User: How does this starting nanobody sit on its target, the bacterial sulfur carrier protein ThiS?

Target: MVCVKVNGRQETLPENYTITQLLSQKELDASYVVVQLNFEIIERSLLSETILNEGDQLEILKFLGGG

Starting design: EVQLVESGGRLVRTGGSLRLSCAASGDTSNVRLMGWFRQAPGKEREVVAEIILRFNTAWHADFVKGRFTISRDNAKNTVYLQMNSLKPEDTAVYYCAAADDDEDDEEYTHWGQGTQVTVSS

Folding the sequences together gives this model.
Amino acid sequence: MVCVKVNGRQETLPENYTITQLLSQKELDASYVVVQLNFEIIERSLLSETILNEGDQLEILKFLGGG
Amino acid sequence: EVQLVESGGRLVRTGGSLRLSCAASGDTSNVRLMGWFRQAPGKEREVVAEIILRFNTAWHADFVKGRFTISRDNAKNTVYLQMNSLKPEDTAVYYCAAADDDEDDEEYTHWGQGTQVTVSS
């Protein structure tokens, strides 16, 4: 288990957990969100291969009208 | 209170270009998202483009992709819609809208009065 901060709140996640898996857990559509990991925007094509590690800071911001 | 004022709508010919502006004023400190919507006669209002202000990151609807670009002037709290290669089906009233950073219930709650764009053959 690793501890990460998501939108300012601590969450405990499985090891080797990807951003895509986290978005799926939260029922979020990757095509309608912007993800910042450790102050860098992660390109949408890289979300499925980006693993979350202990101490990571993640911001997930969603678009509203796009669905 | 947030106030939104659109400008720039007018009559243009097919293939023409137009830039819409949306000036936000009042207490904009909690505004996290701004967007452009349009409503043509007899149709439902639809989202055209949105911008997340914190990351200056945009989303565009598929029907305008490659033709319209949302952008922002950080210094002025002003959002733009650059409209290129205009078609008659782009004729609509264009609305600027804004959503606050709300922990539980995010939605567009601030709306301008709209600006008419008419594209002639």
């Amino acid at each position: 288990m690793v501890c990460v901060k998501v939108n300012g709140r601590q969450e405990t996640l499985p090891e080797n957990y990807t951003i895509t898996q986290l978005l799926s857990q939260k029922e979020l559509d990757a095509s309608y969100v912007v993800v910042q990991l450790n102050f860098e925007i992660i390109e949408r094509s890289l979300l499925s291969e980006t693993i979350l590690n202990e101490g990571d800071q993640l911001e997930i911001l969603k678009f509203l009208g796009g669905g | 209170e947030v106030q939104l004022v659109e400008s720039g709508g007018r009559l243009v010919r097919t293939g023409g270009s137009l830039r819409l502006s949306c000036a936000a004023s009042g207490d904009t400190s909690n505004v996290r998202l701004m967007g452009w919507f349009r409503q043509a006669p007899g149709k439902e209002r639809e989202v055209v483009a949105e911008i997340i202000l914190r990351f200056n990151t945009a989303w565009h609807a598929d029907f305008v992709k490659g033709r319209f670009t949302i952008s922002r002037d950080n210094a002025k709290n002003t959002v733009y819609l650059q409209m290129n290669s205009l078609k008659p089906e782009d004729t609509a009233v264009y609305y600027c809208a804004a959503a606050d950073d709300d922990e539980d219930d995010e939605e567009y709650t601030h709306w301008g009065q709209g600006t008419q764009v008419t594209v002639s053959s």

Advisor: The contacts and outcomes here are computed from predicted structures and their interfaces, not measured. Numbering runs sequentially along each chain, without an antibody scheme.

In the binder's CDR2, I52, F55 and T57 cover a largely hydrophobic strand surface around target V34, I41 and L61, and R54 forms a salt bridge with target E59. Binder E50 hydrogen-bonds to the backbone of the target's tail at L64, G65 and G66, while binder L33, E106 and Y108 gather around that leucine.

User: What do R32L and Y108H do to the binder?

Advisor: The design comes out far behind the start in the prediction. R32 hydrogen-bonds to the target's K62 backbone and Y108 touches target L64. The variant has no reliable pose, so its contacts are unknown.

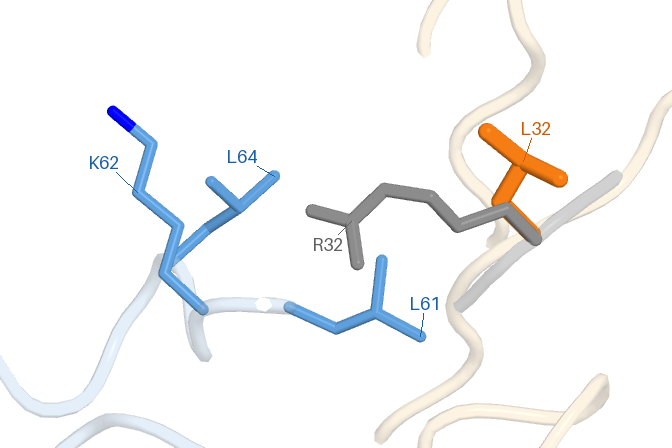
R32L laid onto the earlier pose, with the old side chain gray, the new one orange and target L61, K62 and L64 blue. Dashes in these pictures mark polar contacts in a single prediction; only those that persist from model to model count as bonds in the text.

User: What about I52W with F55I?

Advisor: The calculation disfavors the pair. Both original residues rest on target V34 and L61. Shifting bulk from 55 to 52 may spoil that fit, though the variant cannot be placed with confidence.

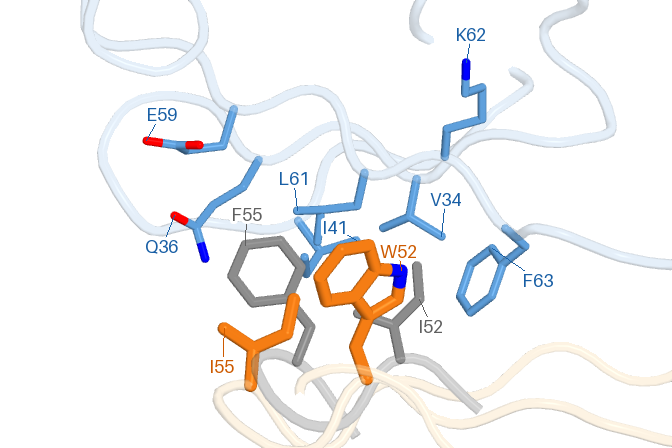
I52W and F55I with target V34, I41, L61 and F63.

User: And W59M with E107L?

Advisor: This design falls far behind. W59 lies against target Y32, F63 and G66, whereas E107 only grazes target L64. Without a dependable pose, neither substitution can be singled out.

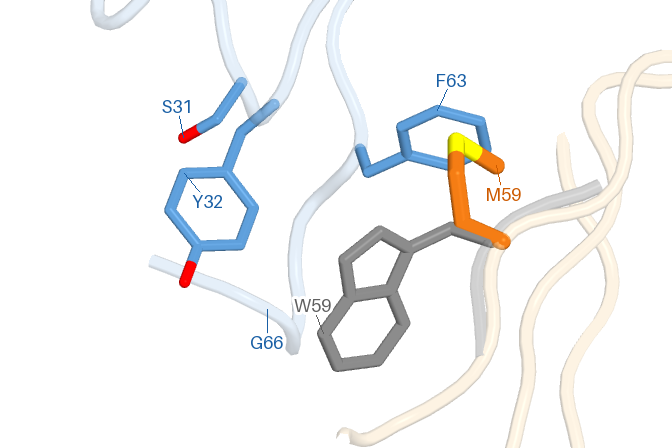
W59M laid onto the earlier pose, near target Y32, F63 and G66.

User: How does W59N fare alone?

Advisor: It comes out about level, so the start remains the running best. Asparagine keeps the contact with target F63 but gives up target Y32 and G66, suggesting that the large ring is dispensable.

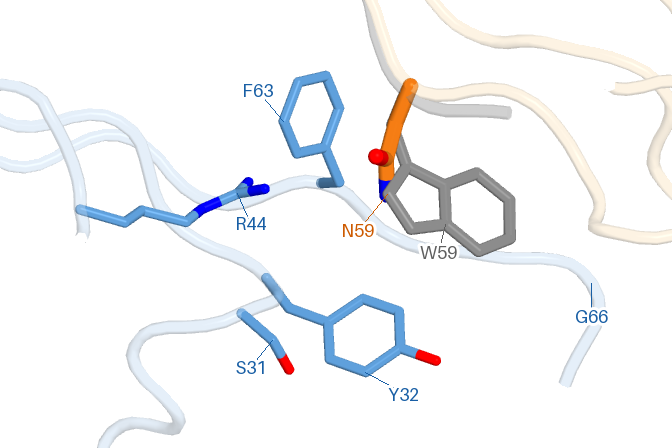
W59N with target Y32, F63 and G66.

User: What does T57F do?

Advisor: The prediction is essentially unchanged, and the substitution is not kept. Phenylalanine retains threonine's contact with target V34 and reaches target I41, but binder F55 loses its hold on that valine. Gain and loss may cancel.

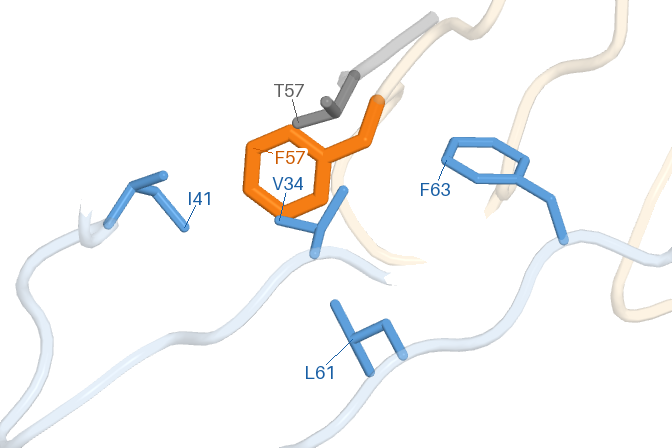
T57F with target V34 and I41.

User: What about I52L and Y108R?

Advisor: They are strongly disfavored. I52 sits among target V34, L61 and F63, and Y108 meets target L64. Altered branching or a charge beside leucine could hurt, but no trustworthy pose shows which.

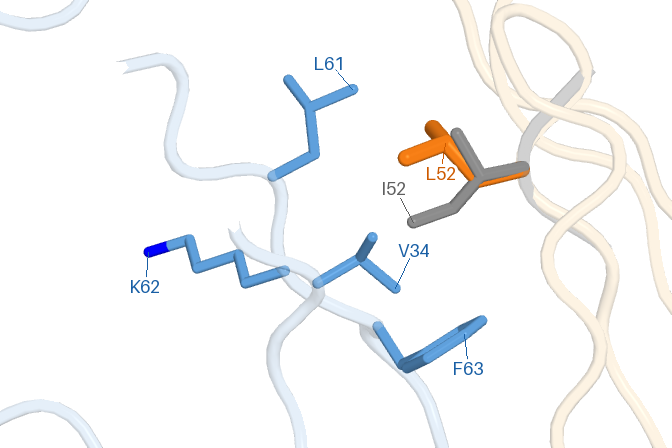
I52L laid onto the earlier pose, among target V34, L61 and F63.

User: And Y108F?

Advisor: It comes out ahead and becomes the running best. Either ring at this CDR3 position rests on target L64, so the contacts do not explain the gain. Dropping the hydroxyl may better suit that nonpolar neighbor.

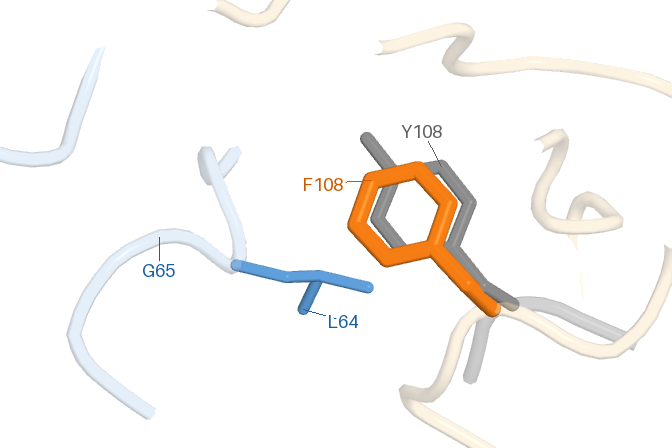
Y108F beside target L64 and G65.

User: What happens on adding R32Y and E106P?

Advisor: The calculation favors them, and both join the running best. In CDR1, tyrosine preserves the hydrogen bond to the target's K62 backbone. In CDR3, proline trades the salt bridge that E106 by now makes with target K62 for packing against target K62 and L64. Binder I52 also reaches that lysine. Closer packing may help, but the credit cannot be divided.

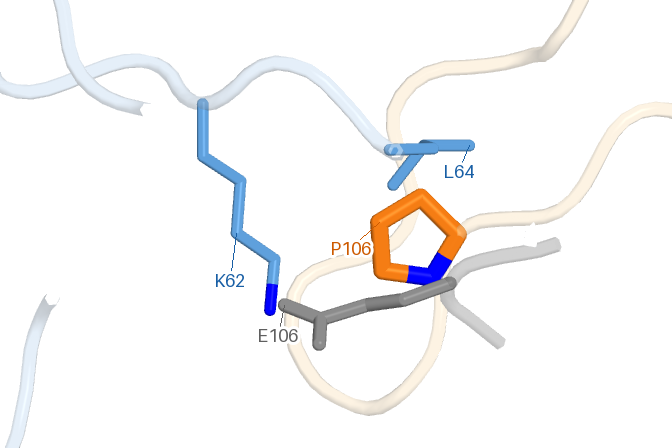
E106P beside target K62 and L64.

User: How about I52F with A58V?

Advisor: The design lands far behind the running best. I52 fits among target V34, L61, K62 and F63, while A58 only brushes the last of these. A ring at 52 may crowd the site, though the new pose is too uncertain to tell.

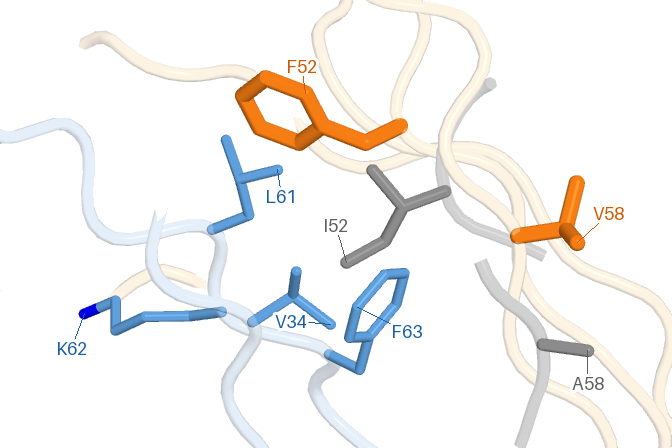
I52F and A58V with target V34, L61, K62 and F63.

User: What does F55H do?

Advisor: It is heavily disfavored. Histidine keeps target I41 and L61 but loses V34 and Q36, and binder R54 loses its salt bridge to target E59. The smaller, more polar ring probably covers the strands poorly and unsettles its neighbors.

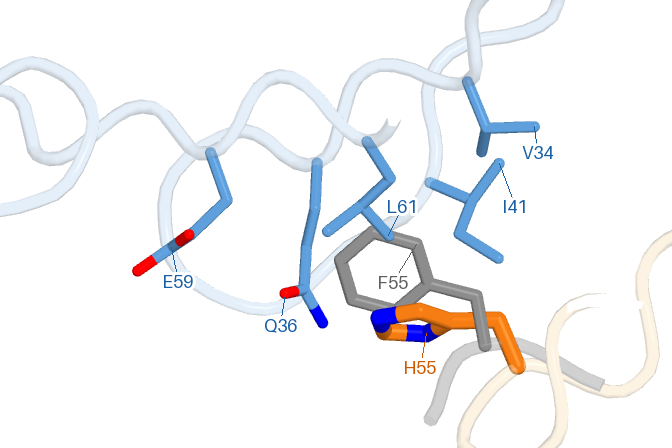
F55H with target V34, Q36, I41, E59 and L61.

User: And F55W with P106V?

Advisor: That comes out behind. Tryptophan keeps phenylalanine's partners and adds target E59, while valine holds target L64 but lets go of K62. Binder I52 and R54 also lose some packing, so the ring's wider reach may be offset elsewhere.

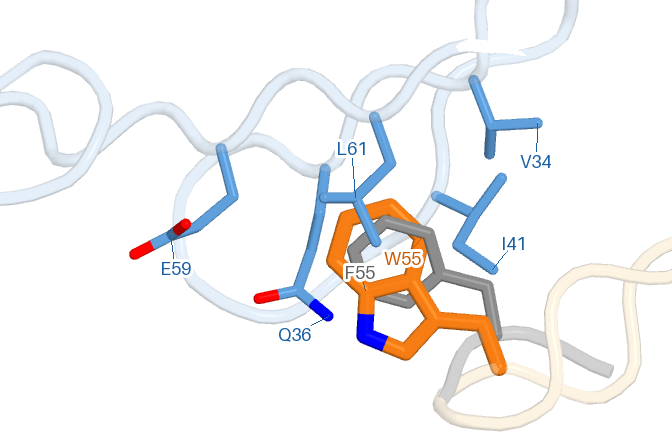
F55W with target V34, Q36, I41, E59 and L61.

User: What about L33H and F108W?

Advisor: The prediction puts them far behind. L33 in CDR1 touches target F63 and L64, and F108 shares that leucine. Added polarity or bulk may disrupt this hydrophobic cluster, but no reliable pose emerges.

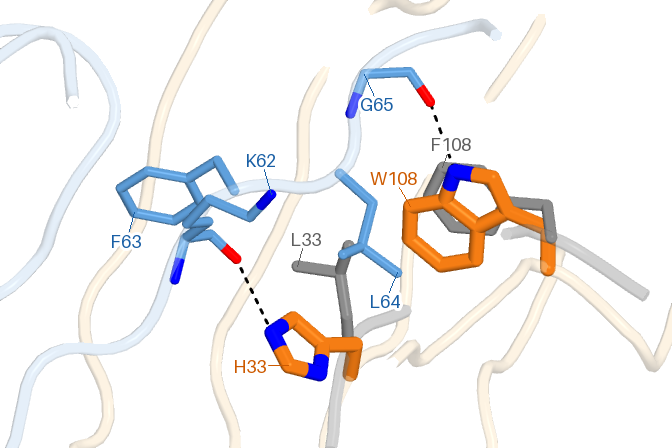
L33H and F108W around target F63 and L64.

User: How do E50N and A58F fare?

Advisor: The calculation strongly disfavors them. Asparagine is shorter and uncharged, so it may miss E50's hydrogen bonds to the target's tail, and a ring at 58 may not fit. Both are inferences, since the variant's placement is uncertain.

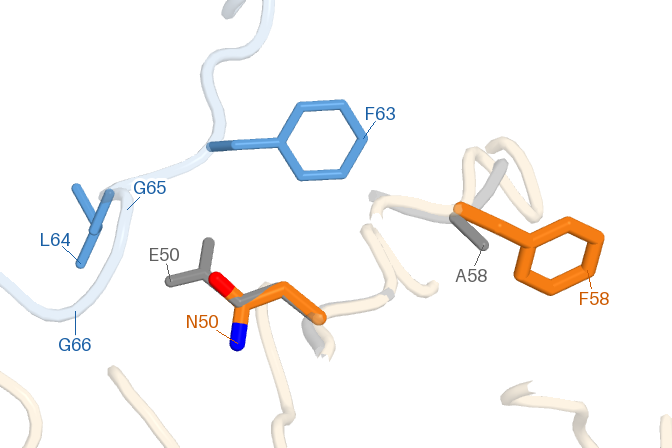
E50N and A58F laid onto the earlier pose, along target F63, L64, G65 and G66.

User: And L33Y with F108V?

Advisor: This design trails by a wide margin. Tyrosine keeps target L64 but loses F63, and the small valine hardly reaches that leucine. Binder Y32 loses its hydrogen bond and framework V47 leaves target G65, suggesting a looser seat for the tail.

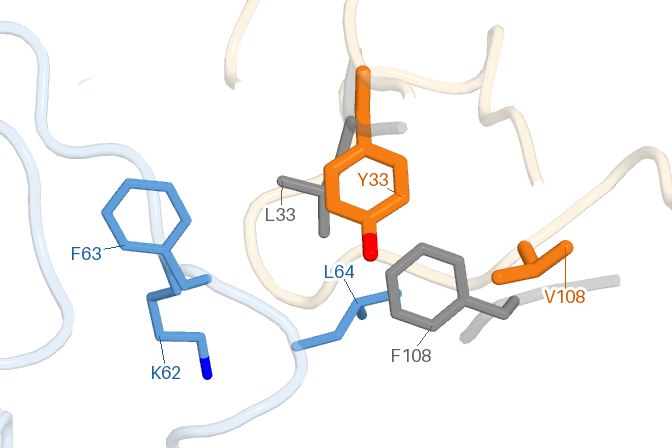
L33Y and F108V with target K62, F63 and L64.

User: What do Y32E and L33W do?

Advisor: They come out behind. Glutamate merely skims target L61, and tryptophan takes over the hydrogen bond to the target's K62 backbone while touching target L61 and L64. Binder I52 and P106 both lose that lysine, which may outweigh the new contacts.

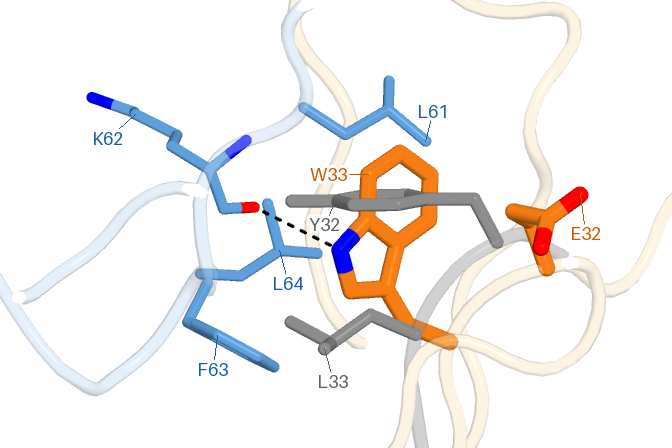
Y32E and L33W with target L61, K62, F63 and L64.

User: What about R54K with T57K?

Advisor: The pair is favored and carried into the running best. K54 keeps the salt bridge to target E59, and K57 still rests on target V34. Binder Y32 gains target L61 and binder F55 gains target E59, though P106 leaves target L64. The benefit may lie in this resettling, with neither substitution isolated.

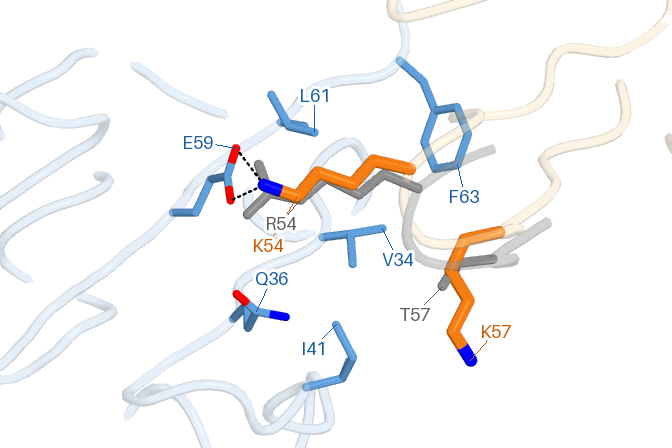
R54K and T57K with target V34, E59 and L61.

User: And F55K with K57V?

Advisor: The design drops far behind. Valine keeps target V34 and adds L61, but lysine at 55 retains only target L61 from the ring's broad footprint. Binder I52 also loses target V34 and K62. A charged chain probably suits this patch poorly, and a new hydrogen bond from binder W59 to the target's S31 backbone does not compensate.

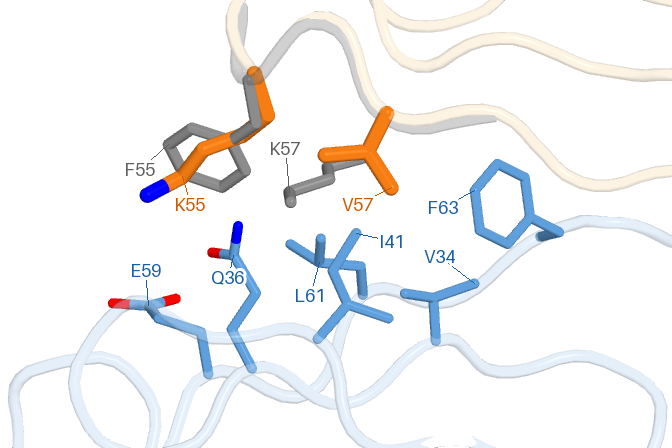
F55K and K57V near target V34, I41 and L61, with the old binder laid onto the new pose.

User: How about E50W and W59V?

Advisor: They are strongly disfavored. The binder adopts a different pose: W50 sits on target V34, Q36, I41 and L61, hydrogen-bonding to the glutamine, and V59 meets target E40 and I41. Losing glutamate's bonds to the tail plausibly contributes to the move.

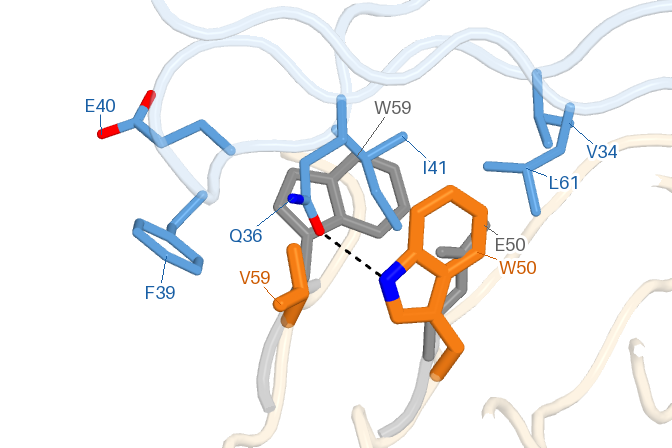
E50W and W59V near target V34, Q36, E40 and I41, with the old binder laid onto the new pose.

User: What does K54A do?

Advisor: It comes out far behind in the prediction. Alanine loses the salt bridge to target E59 and makes no lasting contact, while binder Y32, F37 and I52 lose packing too. The charge pair seems to steady the wider interface.

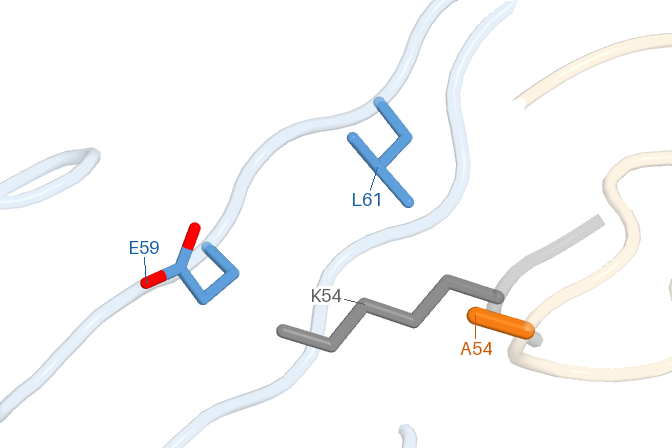
K54A beside target E59 and L61.

User: Which design is best overall, and what does this target want?

Advisor: The design carrying R32Y, R54K, T57K, E106P and Y108F comes out far ahead of the start, with a confidently predicted interface.

Its sequence: EVQLVESGGRLVRTGGSLRLSCAASGDTSNVYLMGWFRQAPGKEREVVAEIILKFNKAWHADFVKGRFTISRDNAKNTVYLQMNSLKPEDTAVYYCAAADDDEDDPEFTHWGQGTQVTVSS

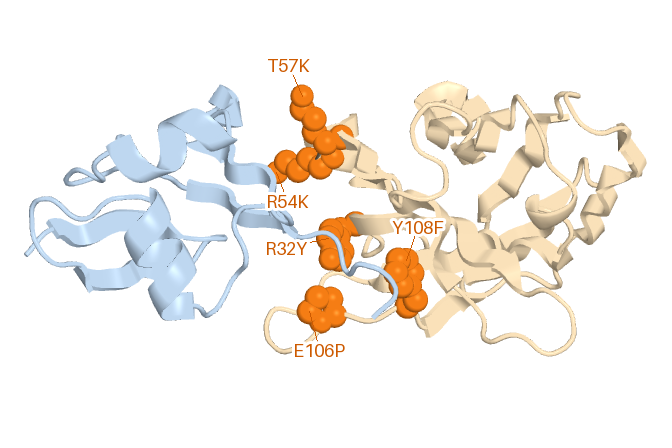
The whole final complex, with the target pale blue, the binder pale orange and the side chains that differ from the start as orange spheres.

On the target's strands, the predictions favor binder I52 and F55 over the hydrophobic patch, with a long positive side chain at 54 facing target E59. Binder E103 also forms a salt bridge with target R9 in the final model, though no substitution tests it.

Along the tail, they favor binder E50 for backbone hydrogen bonds and the nonpolar L33 and F108 around target L64. Binder Y32 and P106 are favored together beside target K62. Binder positions 57 and 59 look more tolerant, each accepting a very different side chain with little change.

The clearest things to avoid are histidine at 55 and alanine at 54, each strongly disfavored alone. Designs that replace binder L33, E50 or I52, or put histidine, arginine, tryptophan or valine at 108, also fall behind, although that evidence comes only from paired substitutions.